# Side-chain swaps in a minibinder against a Stenotrophomonas DUF4265 protein

The target is a DUF4265 domain-containing protein from Stenotrophomonas, and the sequence here may be one domain of it.

Target sequence: MNKAEYVKVAFKLPRGDDGYPPVDWENLWAIPLSDGSYLVDSVPFYVKLISSGDVVAASHVDGQLTFQNFLAAGGHSTVRVIVYEVDRVAELRSKLSGLGCATELSNVPSFFSVDVPPDVNLSAVVNFLERFAGQGVLDYEEASIQHDNGDVLAVDVE

The site spans several strands, a helix and nearby loops, mixing greasy side chains with acidic ones. An 85-residue minibinder meets it mainly through two helices.

Starting binder: MSEIEKLIIRRVAKNYFRNLMKSLYSKIEKTSSLRVLFKILAILLNEYAKSDKKAERGYNKEKIEAAIKVAYDKLVEVYREKFLQ

Predicted starting complex, target first:
């Protein structure tokens, strides 16, 4: 079996008046597929509505392989977490890994992304995060939700 | 704390708060359970208690107060239907 070749796909980020996101481009690692599309293999920090496992179209623009179109969802959801005490980041990432998620730490130590694979219960992940958000330990946002059963985003009041 | 980190905090916290409020309003509208409404009120009171420390993070005390009133009014409505008919 040939070793998979990874390439970077550049995603242009529209910056708001407040300067967010703090970069103009986010590069995501992707695997070229035989049909000429790209399988995303990074958990994005700023790109919206793209998850690891998604298939995208990209082409070279000014010498840079650049995102063109979303093609297919891989069924992964993406969450982003900011933690107010940096020394708790490792603990929180470990607990998320215990729930079946992958996490990627950004160049901002308090900020990390979470990949929720399709076979992981998104409601369990959100309930975990909500418990800590209620305590003021973190805040989180949903960047791409691809899991079925729309109630997974809701705070559990039942 | 760097300026970049402050910017990220502000955006993530604002998105969290907006989604929480949206979720809670939807549940208030749909529920006929007193237990659920008491739990929603507890969540809102906790968010209200945190709002002074989180004002720079996009938390809005006035929106939390409004949500508390909506939840309370629904609770009174549900109580009347269950016990005063």
């Amino acid at each position: 079996m040939n070793k998979a070749e990874y390439v970077k796909v550049a995603f242009k980020l529209p910056r708001g008046d407040d300067g967010y996101p703090p970069v103009d481009w986010e590069n995501l690692w992707a695997i070229p597929l035989s049909d000429g599309s790209y399988l995303v293999d990074s958990v994005p920090f700023y790109v919206k509505l793209i998850s690891s496992g998604d298939v995208v179209a990209a082409s070279h623009v000014d010498g840079q392989l650049t995102f063109q179109n979303f093609l297919a969802a891989g069924g992964h959801s993406t969450v982003r977490v900011i933690v107010y005490e940096v020394d708790r980041v490792a603990e929180l990432r470990s607990k998320l890994s215990g729930l079946g998620c992958a996490t990627e730490l950004s160049n901002v130590p308090s900020f990390f992304s979470v990949d929720v694979p399709p076979d992981v219960n998104l409601s369990a992940v959100v309930n975990f995060l909500e418990r800590f958000a209620g305590q003021g330990v973190l805040d989180y946002e949903e960047a791409s939700i691809q899991h079925d059963n729309g109630d997974v985003l809701a705070v559990d009041v039942e | 704390m760097s300026e970049i980190e402050k910017l990220i905090i502000r955006r993530v916290a604002k998105n969290y708060f907006r989604n929480l409020m949206k979720s809670l309003y939807s549940k208030i509208e749909k529920t006929s359970s007193l237990r659920v409404l008491f739990k929603i009120l507890a969540i809102l009171l906790n968010e209200y208690a945190k709002s002074d420390k989180k004002a720079e993070r996009g938390y809005n005390k006035e929106k939390i107060e409004a949500a508390i009133k909506v939840a309370y009014d629904k609770l009174v409505e549900v109580y009347r239907e269950k016990f005063l008919q």

All structures, and all verdicts on whether binding rises, falls or holds, come from computation rather than measurement. Each mutant is made from the parent, the best design so far, and compared with it. Swaps always name binder residues.

## I9->N

Problem: Which way does predicted affinity move with I9->N?

Solution: Downward. I9, in the first helix, rests against target I82 and Y84. Asparagine keeps only I82, and a polar amide is probably a poor cover for this greasy patch. The parent stays.

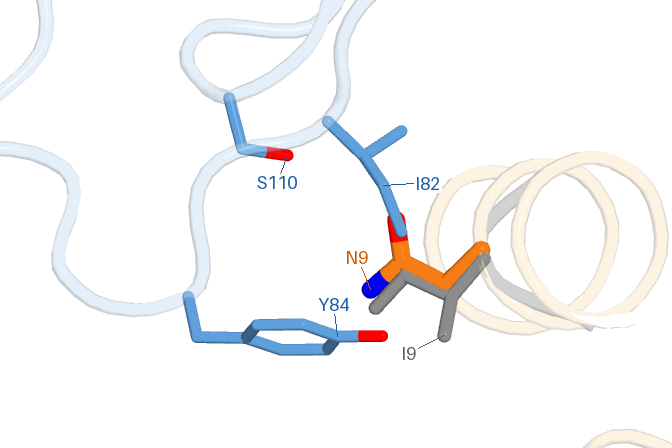
I9->N near target I82 and Y84, with the old side chain gray, the new one orange and target residues blue. Here and below, any dashes link polar atoms that lie close in one sampled model; only those that persist from model to model count as bonds in the text.

## V12->L + A13->R

Problem: Should V12->L + A13->R be considered a downgrade from the parent?

Solution: Yes, a large predicted downgrade, so it is dropped. Leucine keeps the valine's contacts with target I82, D139, Y140 and E141 and adds V81. Arginine gives up alanine's contact with target D139 and hydrogen-bonds to Y84. Other first-helix contacts disappear, suggesting that the added bulk unsettles the helix, though either swap could be responsible.

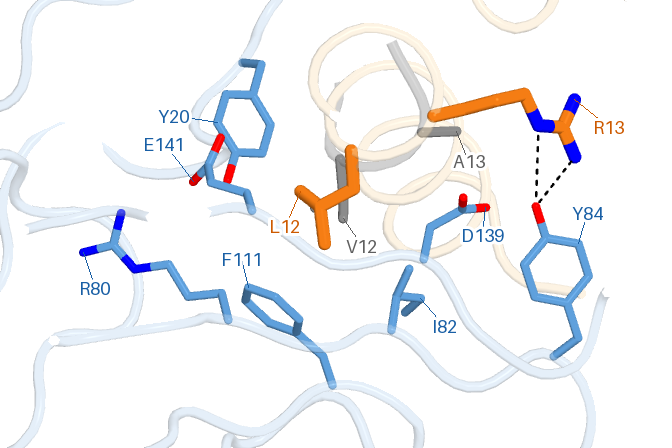
V12->L + A13->R near target I82, Y84, D139 and E141.

## R11->K

Problem: If you try R11->K, what do you anticipate for binding?

Solution: Essentially no predicted change, and the parent stays. Lysine still leans on target Y20 but loses arginine's salt bridge to target D18. That bridge apparently contributes little.

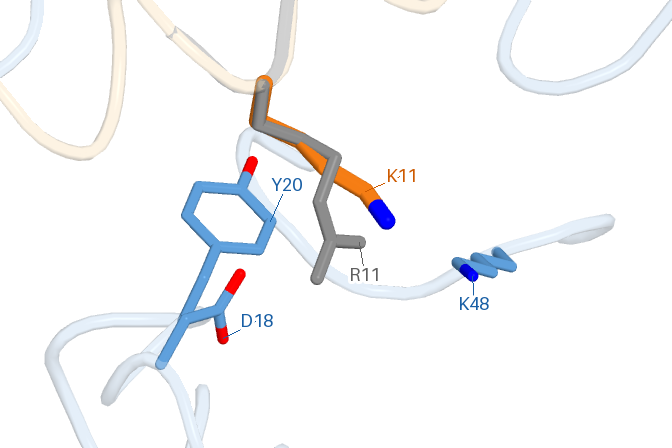
R11->K near target D18, Y20 and K48.

## Y16->R

Problem: Does Y16->R disrupt association with the target?

Solution: No, modelled association is promoted. This first-helix tyrosine lies between two target acids, E130 and D139, and hydrogen-bonds to E130. Arginine forms salt bridges with both while preserving contact with target A133 and Y140. A long, positive side chain likely suits this acidic spot better than a neutral ring. The mutant becomes the parent.

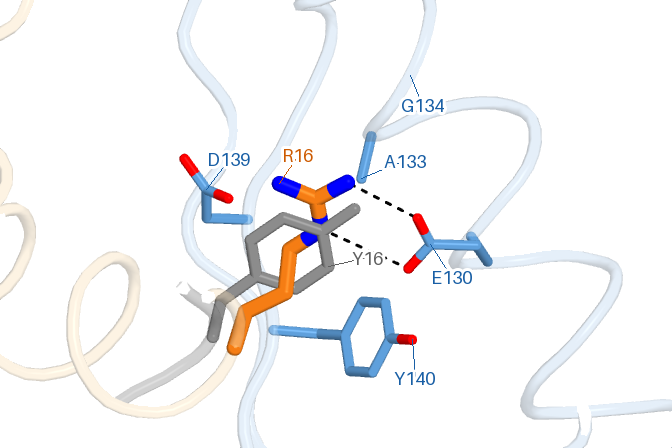
Y16->R near target E130, A133, D139 and Y140.

## A13->K + N46->H

Problem: In which direction does A13->K + N46->H send predicted affinity?

Solution: Down, so neither swap is kept. Lysine touches target D139 as alanine does, gaining no salt bridge. In the second helix, histidine preserves asparagine's hydrogen bond to the target G134 backbone. Binder R35 and K39 lose contacts with the target's tail, but the local contacts do not explain the decline.

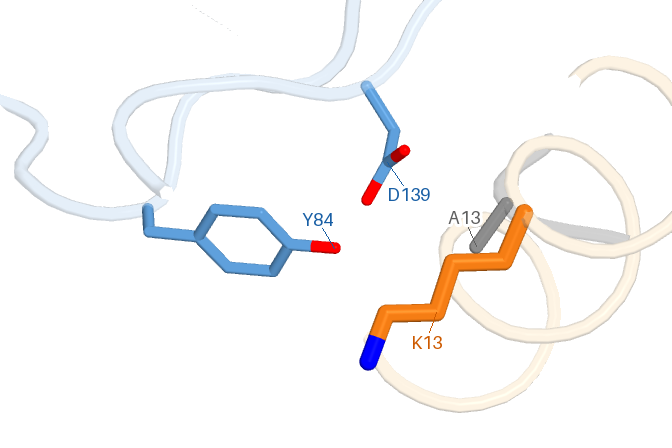
A13->K near target Y84 and D139.

## I4->N + I8->M

Problem: Is I4->N + I8->M a step down from the parent?

Solution: Yes, it is a predicted step down, and we discard it. Asparagine still meets target P22, now with a polar group. Methionine retains isoleucine's target partners Y20, V108 and F111 but trades I82 for Y46. The branched, nonpolar isoleucines may fit better, although we cannot separate the two effects.

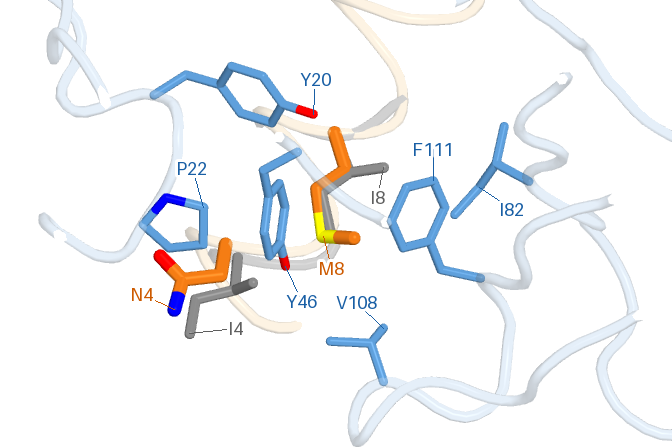
I4->N + I8->M near target Y20, P22, Y46, I82, V108 and F111.

## K50->R

Problem: What would you expect K50->R to do to binding?

Solution: Essentially nothing, by prediction. K50, in the second helix, hydrogen-bonds to the target A133 backbone, and arginine reaches the G134 backbone too. Either positive donor seems adequate, and the parent keeps lysine.

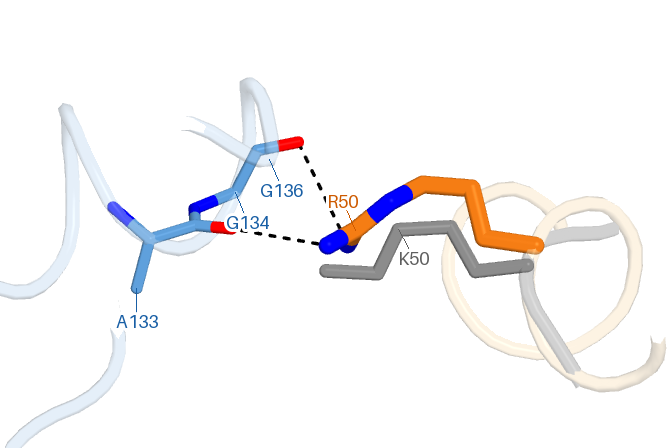
K50->R near target A133, G134 and G136.

## R11->V + R57->Y

Problem: Does R11->V + R57->Y interfere with association?

Solution: No, predicted association improves, and both swaps enter the parent. Valine keeps contact with target Y20 and gives up the D18 salt bridge, but it also removes a positive charge near target K48. In a binder loop, R57 rests on target Y84, whereas tyrosine only grazes it. Binder K54 also gains a salt bridge to target D139. Relief of repulsion may contribute, but neither swap can be credited alone.

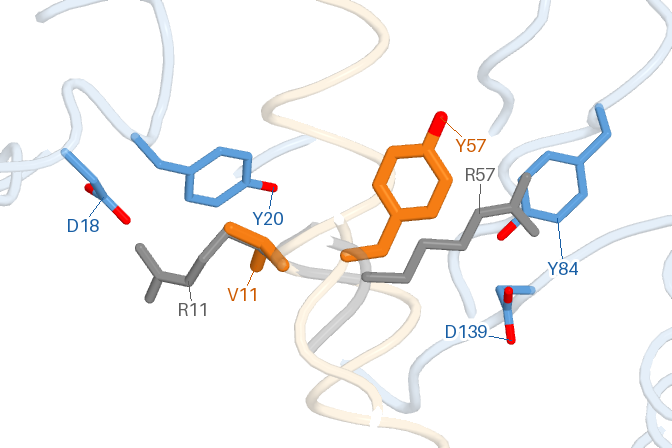
R11->V + R57->Y near target D18, Y20, Y84 and D139.

## V11->H + N60->S

Problem: Where does predicted affinity go with V11->H + N60->S?

Solution: Nowhere; it stays put, as does the parent. Histidine retains target Y20 and hydrogen-bonds to target E141, while binder N15 loses its own bond to E141, perhaps an even trade. Loop position 60 makes no lasting target contact with either side chain.

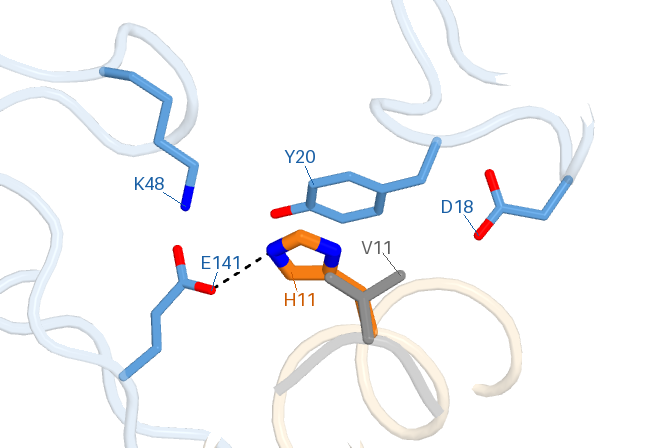
V11->H near target D18, Y20, K48 and E141.

## I9->Y + R16->Q

Problem: Should we count I9->Y + R16->Q as a downgrade?

Solution: Yes, a large one in the prediction, and it is set aside. Tyrosine keeps target I82 and Y84 and adds a hydrogen bond to D139. Neutral glutamine bonds to target Y140 but forfeits the salt bridges to E130 and D139. Binder N46 and K50 also lose their backbone bonds. The missing charge is a plausible cause, though the tyrosine may share the blame.

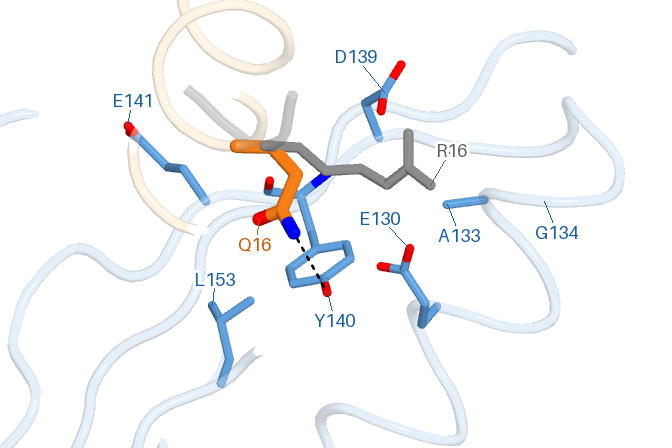
R16->Q near target E130, D139 and Y140.

## K6->R

Problem: If you try K6->R, what outcome do you anticipate?

Solution: Predicted binding is essentially unchanged, so the parent stands. Neither side chain at this first-helix position holds a steady contact with the target, and the charge is conserved.

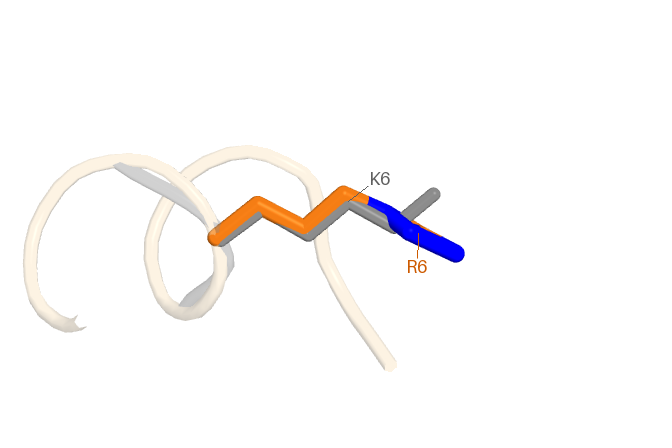
K6->R, with no target residue close enough to draw.

## V11->I + R16->E

Problem: Does V11->I + R16->E disrupt association?

Solution: Yes, predicted association suffers severely, and the mutant is rejected. No reliable bound arrangement emerges, so new contacts cannot be read. Isoleucine only modestly enlarges the valine beside target Y20, whereas glutamate reverses the charge that pairs with target E130 and D139. Repulsion is the likelier explanation, though it is not isolated here.

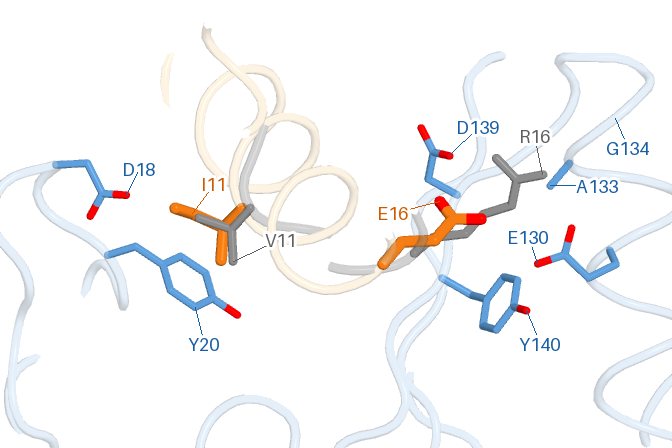
V11->I + R16->E near target Y20, E130 and D139.

## I8->Y + A13->H

Problem: Which way does I8->Y + A13->H move predicted affinity?

Solution: Downward, and the parent stays. Tyrosine keeps target I82, V108 and F111, adds Y20 and P22, and hydrogen-bonds to Y46. Histidine adds a hydrogen bond to target D139. Yet binder I4, E5 and L7 each lose a contact, so the rings may displace the start of the helix. Extra contacts at the swapped positions do not guarantee a better fit.

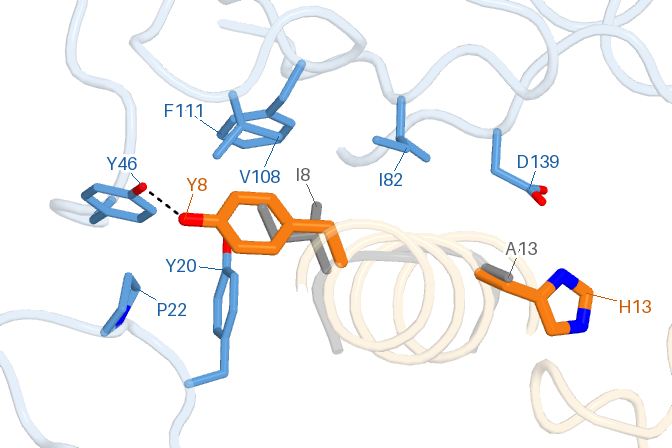
I8->Y + A13->H near target Y20, Y46, I82, F111 and D139.

## I8->E + K50->R

Problem: Would you call I8->E + K50->R a downgrade from the parent?

Solution: Yes, a steep predicted downgrade, and it is dropped. Glutamate hydrogen-bonds to target Y20 and Y46 and forms a salt bridge with R80, but abandons I82 and V108. Arginine keeps lysine's bond to the target A133 backbone. Since K50->R alone is neutral in an earlier parent, suspicion falls on glutamate, whose new bonds probably cannot repay placing a charge in a greasy pocket.

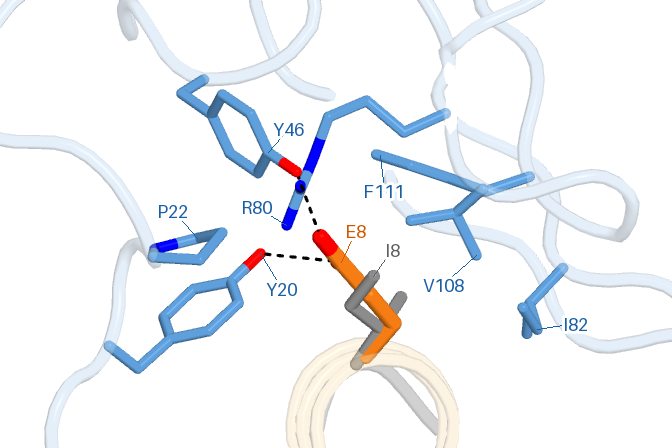
I8->E near target Y20, Y46, R80, I82, V108 and F111.

## V11->H

Problem: What do you anticipate for binding with V11->H alone?

Solution: Essentially no predicted change, so valine remains. Histidine again keeps target Y20 and bonds to target E141, while binder V12 and N15 lose their contacts with E141. The gain and losses seem to cancel.

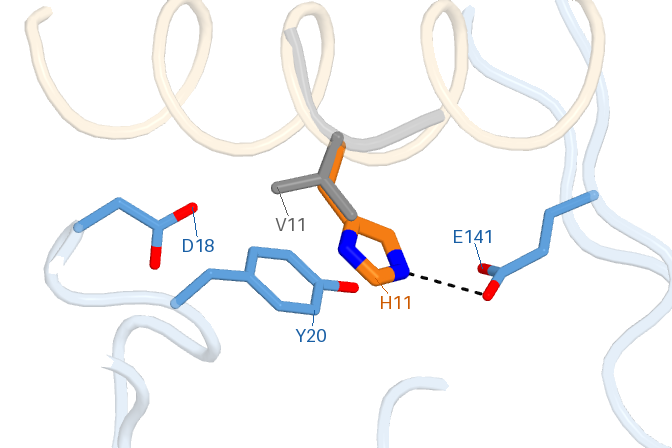
V11->H near target D18, Y20 and E141.

## What the target wants from a binder

The best design carries R11->V + Y16->R + R57->Y. It is predicted to bind better than the starting binder, and its interface is modelled with confidence.

Final binder: MSEIEKLIIRVVAKNRFRNLMKSLYSKIEKTSSLRVLFKILAILLNEYAKSDKKAEYGYNKEKIEAAIKVAYDKLVEVYREKFLQ

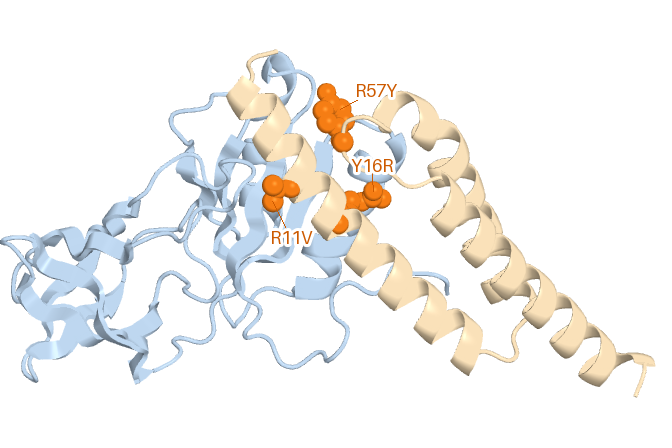
The whole final complex, with the target pale blue, the binder pale orange and side chains that differ from the start as orange spheres.

The predictions favor a long, positive side chain at binder position 16, with arginine bridging target E130 and D139. They also favor branched, nonpolar residues along the first helix: I8 against target I82, V108 and F111, and I9 against target I82 and Y84. Small residues at binder 12 and 13 look safest, since every mutant that enlarges them fares worse, though always alongside a second swap.

Binder N46 and K50 donate hydrogen bonds to the target backbone, and K54 pairs with target D139. Binder L20, K27, V36, K39 and I40 cover the target's tail at V155 and V157, but are untested. Binder position 11 accepts valine or histidine beside target Y20, and its improvement comes only jointly with Y57. Positions 6 and 50 accept lysine or arginine.

The predictions argue against a polar amide at binder 9, a charge at 8, an acid or neutral amide at 16, and added bulk where the first helix already sits close to the target.